Shaping a nanobody against a Fusarium AA1-like domain-containing protein

Our target is this AA1-like domain-containing protein from Fusarium: MASRELLVVILNHTNEELNLELESPSLEHAHWLASSDSRPPQEILAGESGMLRCEPNHMGRGFEGSVTYRIVGFEMNNKVTFSWNIPYVGLNKYNCSYPADAFNVKVLGGRGNQAVVVFVFEPSLRSDTN

Our binder is a nanobody that starts as: QVQLQESGGGLVQAGGSLRLSCAGSGRPISDFDVAWFRQAPGKEREFVSSIGGSGRVQVYRDSVKGRFTIARDNAANAVYLQMNSLKPEDTAVYYCAAFSEGGEYDYWGQGTQVTVSS

Modelled complex:
Amino acid sequence: MASRELLVVILNHTNEELNLELESPSLEHAHWLASSDSRPPQEILAGESGMLRCEPNHMGRGFEGSVTYRIVGFEMNNKVTFSWNIPYVGLNKYNCSYPADAFNVKVLGGRGNQAVVVFVFEPSLRSDTN
Amino acid sequence: QVQLQESGGGLVQAGGSLRLSCAGSGRPISDFDVAWFRQAPGKEREFVSSIGGSGRVQVYRDSVKGRFTIARDNAANAVYLQMNSLKPEDTAVYYCAAFSEGGEYDYWGQGTQVTVSS
Repeated sequence: MASRELLVVILNHTNEELNLELESPSLEHAHWLASSDSRPPQEILAGESGMLRCEPNHMGRGFEGSVTYRIVGFEMNNKVTFSWNIPYVGLNKYNCSYPADAFNVKVLGGRGNQAVVVFVFEPSLRSDTN
Repeated sequence: QVQLQESGGGLVQAGGSLRLSCAGSGRPISDFDVAWFRQAPGKEREFVSSIGGSGRVQVYRDSVKGRFTIARDNAANAVYLQMNSLKPEDTAVYYCAAFSEGGEYDYWGQGTQVTVSS
């Protein structure tokens, strides 16, 4: 039986640098693949990409995780988090938190047992006023 | 659904250039964000470059930025990857993939081999 595996691609379509937060990443019931480029990068520069790859610790279990980056140049409300929940049975789920006044995250793909999810971190076109 | 076919791979000397094509059929490839991935033997698949549906947004992995250019040609229903200043480390099978929001599966081509000799 094929095991579940996740490739996460993070596309930084902003003018800001992303730096991995000290207490990130988080994985539950999963581990990073062995290759050196399967762990979340420390930095994702403006206009560049990052990758990570993980798989469950045990066949027949779901897994979840997250990675949080600090958005350089902002002192408050300056974090973006990309999260995944890959159940043993059922649809994969993805959640993001981000400063919605200034930024947006688009979530592409992410279905299947050998899933590839693409998170597009981008400027918001909206003005959030009261 | 869309079917994707890559072409343009081959053997090239270090420092050389190749242009890969990703031709769509079925649905217009313009409906999708398109990305190139590559996989060398014994290594994990890795992201190379992407282009948004409008063609205005392009993203590159750090190691190819400045050497590779992704472009869209609506008249040809295709996406291209122009690869310049090729290095032996660029040797891999290159895949194009089409992605959308809204819960569709991603679609993948069969791959095209690029071999860069020193």

The site is a set of target strands bearing hydrophobic Leu7, Val9, Leu11, Leu108, Val116 and Val118. Nearby lie charged Glu48 and Lys106, and loops carrying His13 and Gly109 to Arg111. The nanobody meets it with its framework and all three CDR loops, and we number each chain sequentially. Every structure, and every gain, loss or lack of change, is estimated by computation rather than measured.

We begin with F99V, which is predicted to be severely damaging. Phe99, in the binder's CDR3, rests against the target's Leu108, Gly109, Val116 and Val118. With valine, the nanobody cannot be placed reliably. The shorter side chain probably fails to cover this hydrophobic patch, and we keep phenylalanine.

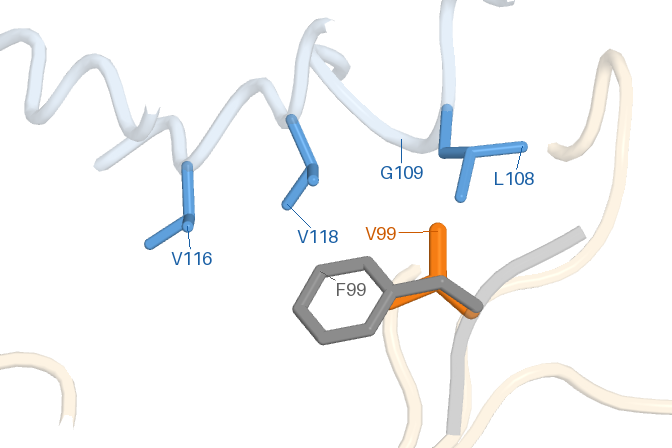
F99V laid onto the earlier pose by target Leu108, Gly109, Val116 and Val118, with the old side chain gray, the new orange and the target blue. Throughout, dashed lines are the polar contacts of just the one model drawn; the text counts only contacts that most of the models share.

P28S, in CDR1, is predicted to be tolerated. Neither proline nor serine makes lasting contact with the target, which may be why the exchange matters little. The starting design stays.

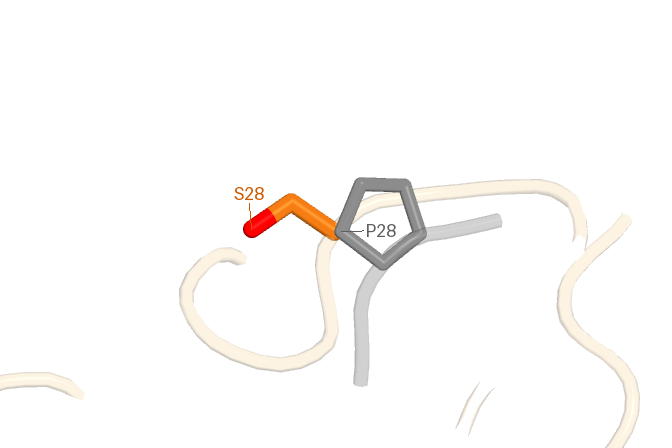
P28S, with no target residue near enough to draw.

Together, S100Q, G103S and D106T are predicted to be advantageous. These CDR3 positions only graze the target, before and after, around Leu108 to Arg111 and Val116. The binder's Phe99 even loses contact with target Val116, and its Glu101 with Leu108. The contacts don't explain the gain, and we cannot credit any one substitution. All three enter the best design so far.

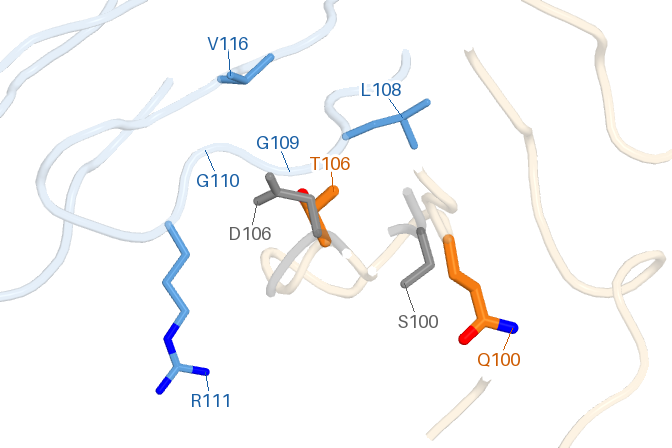
D106T and S100Q near target Leu108, Gly109, Gly110, Arg111 and Val116.

For V57E, in CDR2, the prediction is severe damage. Glutamate lies against target His13, as valine did. Elsewhere, the binder's Glu44 gains a hydrogen bond to target Ser35 and is no longer close to the like-charged Glu5. None of this accounts for the loss, though a negative charge may be unwelcome at position 57. Valine stays.

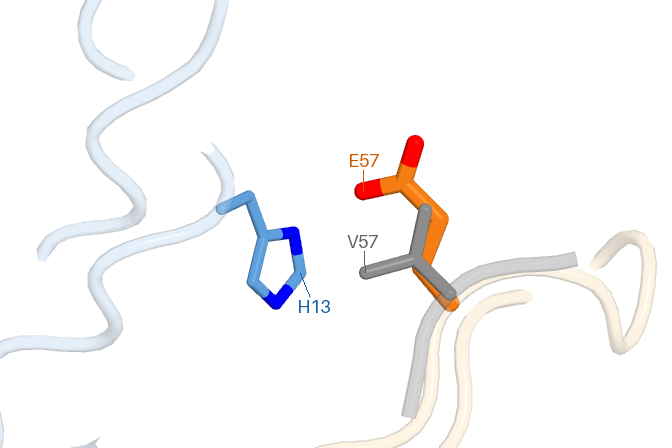
V57E beside target His13.

At the same position, V57T is predicted to be tolerated. Threonine has nearly valine's shape and preserves the contact with target His13, so a small, uncharged polar group seems acceptable. With no gain, we leave it aside.

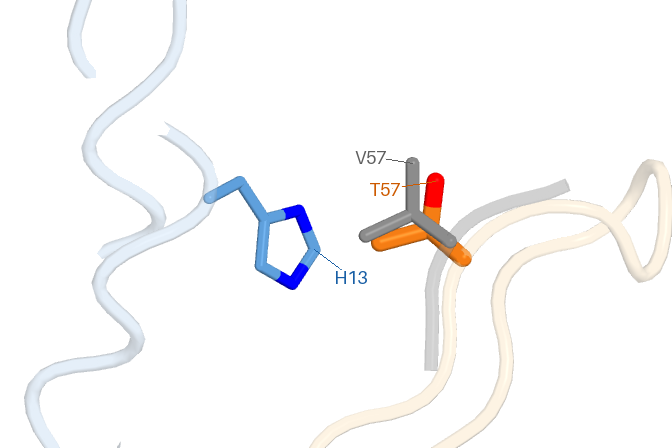
V57T beside target His13.

The candidate combining S50K, V59M and F99W is predicted to be severely damaging, and no dependable pose emerges. In CDR2, Ser50 only brushed target Leu11, while Val59 sat against Leu11, Glu48 and Ser49. In CDR3, Phe99 covered target Leu108, Gly109 and Val118. Each replacement is larger, so crowding is plausible, but we cannot say where. We take none forward.

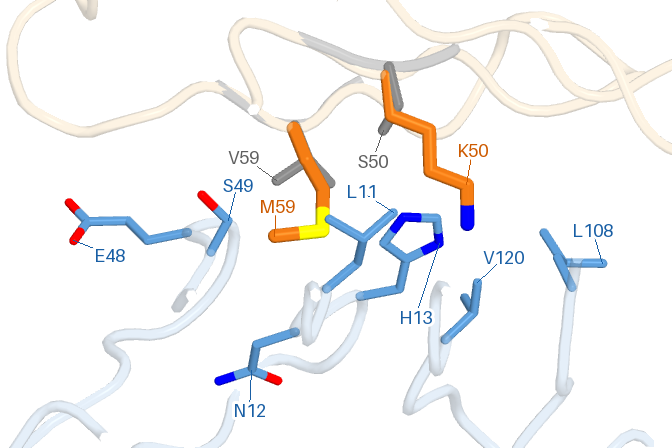
V59M and S50K laid onto the earlier pose near target Leu11, His13, Glu48 and Ser49.

Severe damage is also predicted for V57I with F99P and E101K, where the binding arrangement becomes uncertain. Isoleucine is a modest change next to target His13. Proline, however, removes the ring from the Leu108 patch and constrains the backbone, while lysine puts positive charge where the binder's Glu101 touched target Lys106. Either could be responsible, and we drop all three.

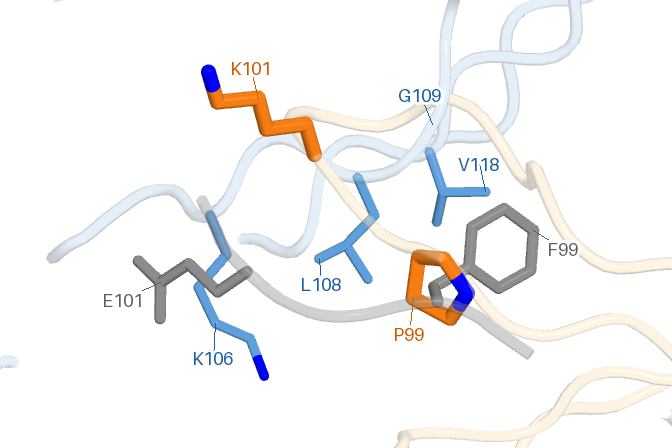
F99P and E101K laid onto the earlier pose near target Lys106, Leu108, Gly109 and Val118.

V57R is predicted to be advantageous. Arginine retains valine's contact with target His13 and adds a hydrogen bond to that residue's backbone, although the binder's Tyr105 loses contact with target Arg111. The long side chain with its hydrogen-bond donors may help, but one comparison cannot establish that. Arg57 joins the best design so far.

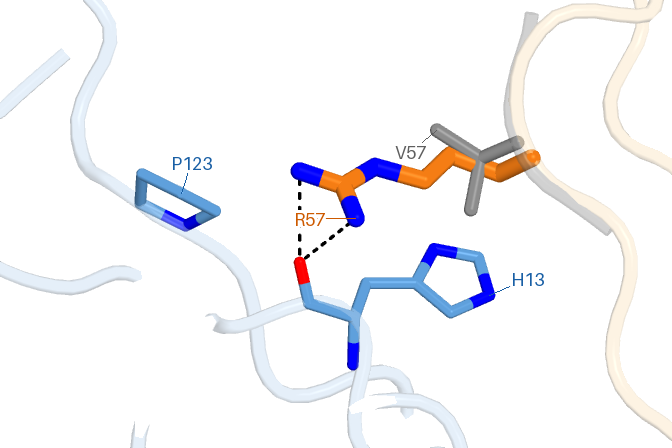
V57R with target His13 and Pro123.

With S103D, we have a substitution predicted to be tolerated. Serine and aspartate both merely skim target Gly109, so the added charge appears to find no partner. We retain serine.

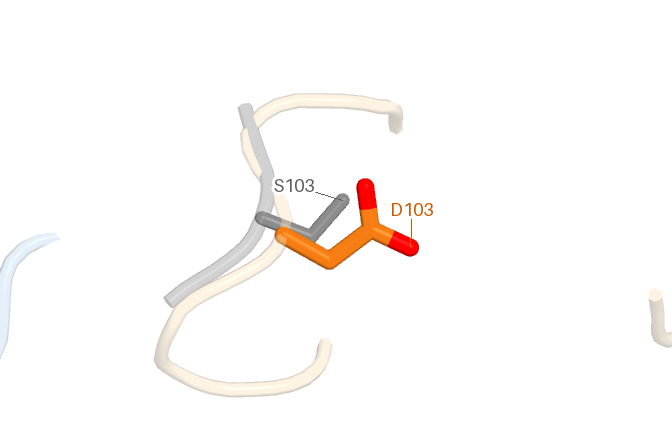
S103D, with no target residue close enough to show.

T106K is predicted to be severely damaging. The binder's Thr106 lightly touches target Gly109, Gly110 and Val116, and with lysine we get no trustworthy pose. A long, positive side chain may fit poorly against this loop, which already carries Arg111. Even a lightly touching position can evidently be restrictive, and threonine remains.

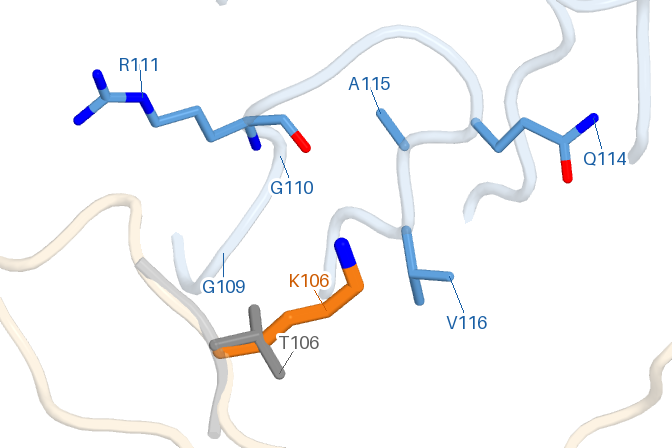
T106K near target Gly109, Gly110, Arg111, Gln114 and Val116.

R57Y, Y105E and T106Q are jointly predicted to be damaging. On the binder, Glu105 forms a salt bridge with target Arg111, where tyrosine had no stable contact, and Gln106 hydrogen-bonds to Arg111's backbone. Tyr57 still touches target His13, now joined by the binder's Val59, but lacks arginine's hydrogen bond. The framework's Arg61 also loses its salt bridge to target Asp37. We cannot apportion blame, and the candidate is set aside.

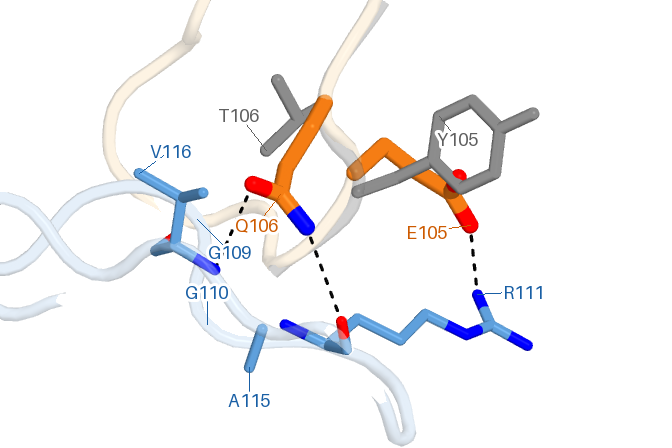
T106Q and Y105E near target Gly109, Gly110, Arg111 and Val116.

On its own, Y105D is predicted to be tolerated. Aspartate makes a salt bridge to target Arg111, and the binder's Glu104 comes to rest against that arginine too. The pairing brings no net benefit, perhaps because water competes well for charges on a loop. We keep tyrosine.

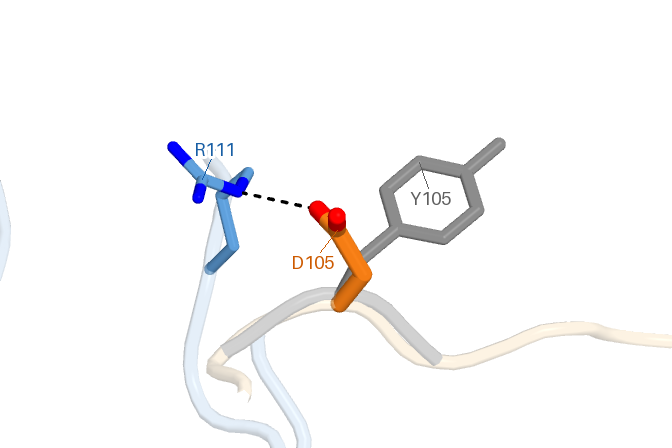
Y105D with target Arg111.

Back in CDR1, D33L is predicted to be advantageous. Aspartate touched target Leu108 and formed a salt bridge with Lys106. Leucine gives up the bridge and contacts both Leu11 and Leu108, plausibly a better match for their nonpolar side chains. Meanwhile, the binder's Glu101 takes over the bridge to target Lys106, Phe99 regains Val116, and Ser103 makes a backbone-to-backbone hydrogen bond with Gly109. This becomes the best design so far.

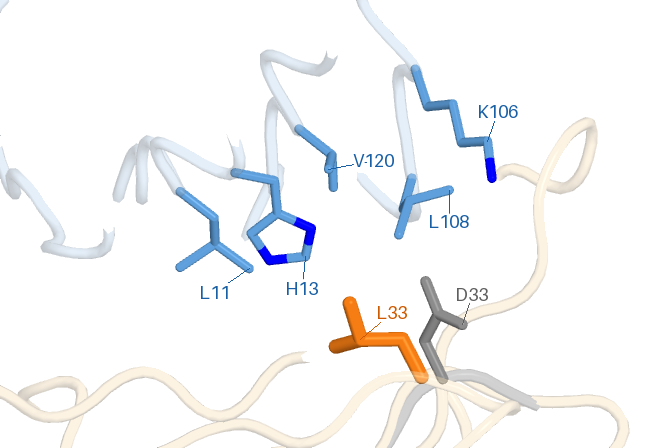
D33L among target Leu11, His13, Lys106, Leu108 and Val120.

The prediction for L33W with E101D and S103K is that they are damaging. Tryptophan keeps target Leu108 and reaches His13 and Val120, but leaves Leu11. The shorter Asp101 touches target Lys106 without a salt bridge, while Lys103 preserves the backbone bond to Gly109. The binder's Gly102 gains a backbone bond to target Val107 and Val59 meets His13, but Phe99 loses Val116. Poorer hydrophobic fit or the missing bridge could explain the result. We adopt none.

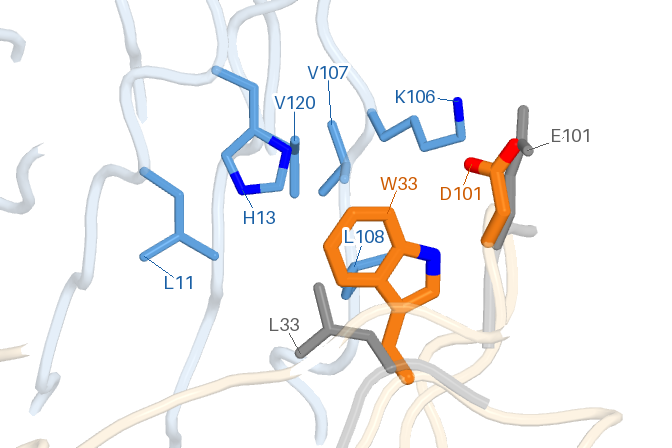
L33W and E101D near target Leu11, His13, Lys106, Leu108 and Val120.

T106D, which restores the starting residue, is predicted to be tolerated. Where threonine grazed the loop, aspartate lies against target Gly109 and hydrogen-bonds to Gly110's backbone, while the binder's Glu104 loses a backbone bond to Arg111. These changes may cancel. Threonine stays, though it seems dispensable.

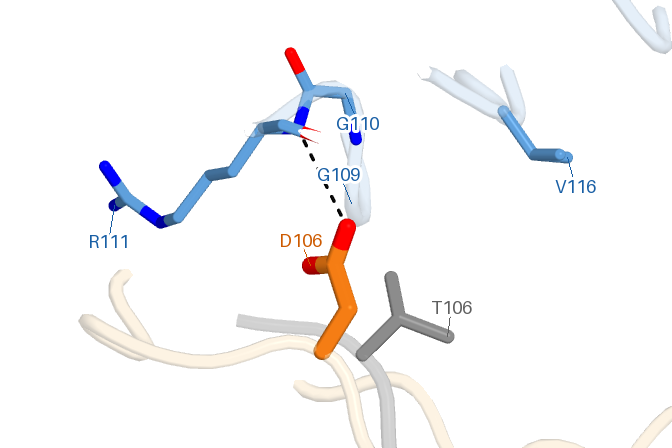
T106D near target Gly109, Gly110, Arg111 and Val116.

R57S, too, is predicted to be tolerated. Serine touches target His13 without the backbone hydrogen bond, so that bond is not essential in this design and is a doubtful explanation for arginine's earlier gain. We keep arginine.

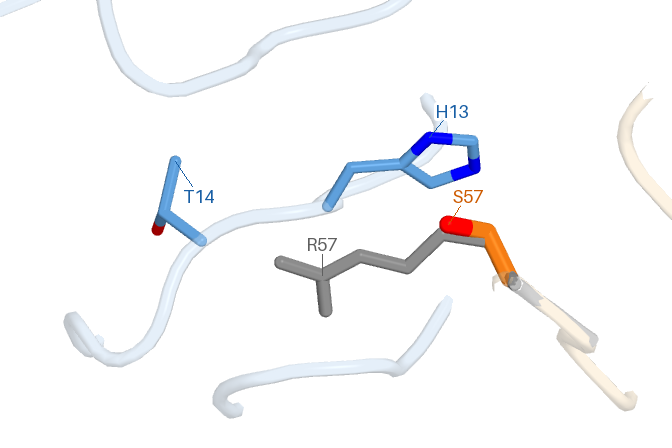
R57S with target His13 and Thr14.

The best design overall carries D33L, V57R, S100Q, G103S and D106T. It is predicted to be a large improvement on the start, with a confidently modelled interface: QVQLQESGGGLVQAGGSLRLSCAGSGRPISDFLVAWFRQAPGKEREFVSSIGGSGRRQVYRDSVKGRFTIARDNAANAVYLQMNSLKPEDTAVYYCAAFQEGSEYTYWGQGTQVTVSS

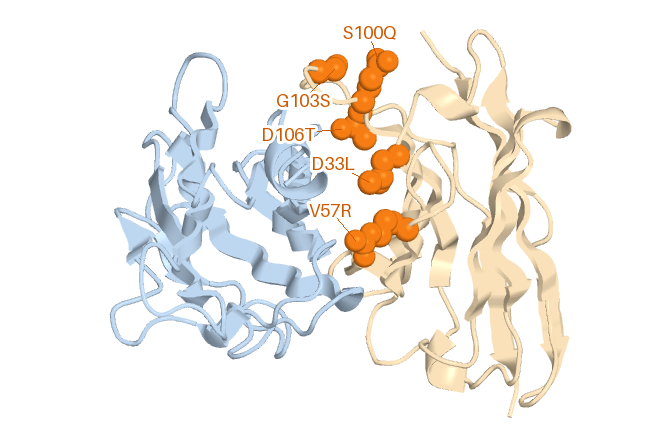
The final complex, with the target pale blue, the binder pale orange and the changed side chains as orange spheres.

So what does this target want? The predictions favor hydrophobic cover for its strands. On the binder, that means phenylalanine at 99 over target Leu108, Val116 and Val118, and leucine at 33 against Leu11 and Leu108. The binder's Phe37, Phe47, Val59 and Trp108 extend that cover, though none was varied alone.

Around this core, the favored design pairs the binder's Glu101, Arg61 and Lys65 with target Lys106, Asp37 and Glu48, respectively, and its CDR3 backbone bonds to target Gly109 and Arg111. At binder position 57, arginine is preferred to valine, with serine comparable to arginine. At 106, threonine or aspartate serves.

The predictions argue against valine at binder position 99, glutamate at 57 and lysine at 106. Tryptophan at 33 or 99 is suspect, but appears only alongside other substitutions. And an extra salt bridge to target Arg111 is not, by itself, expected to improve binding.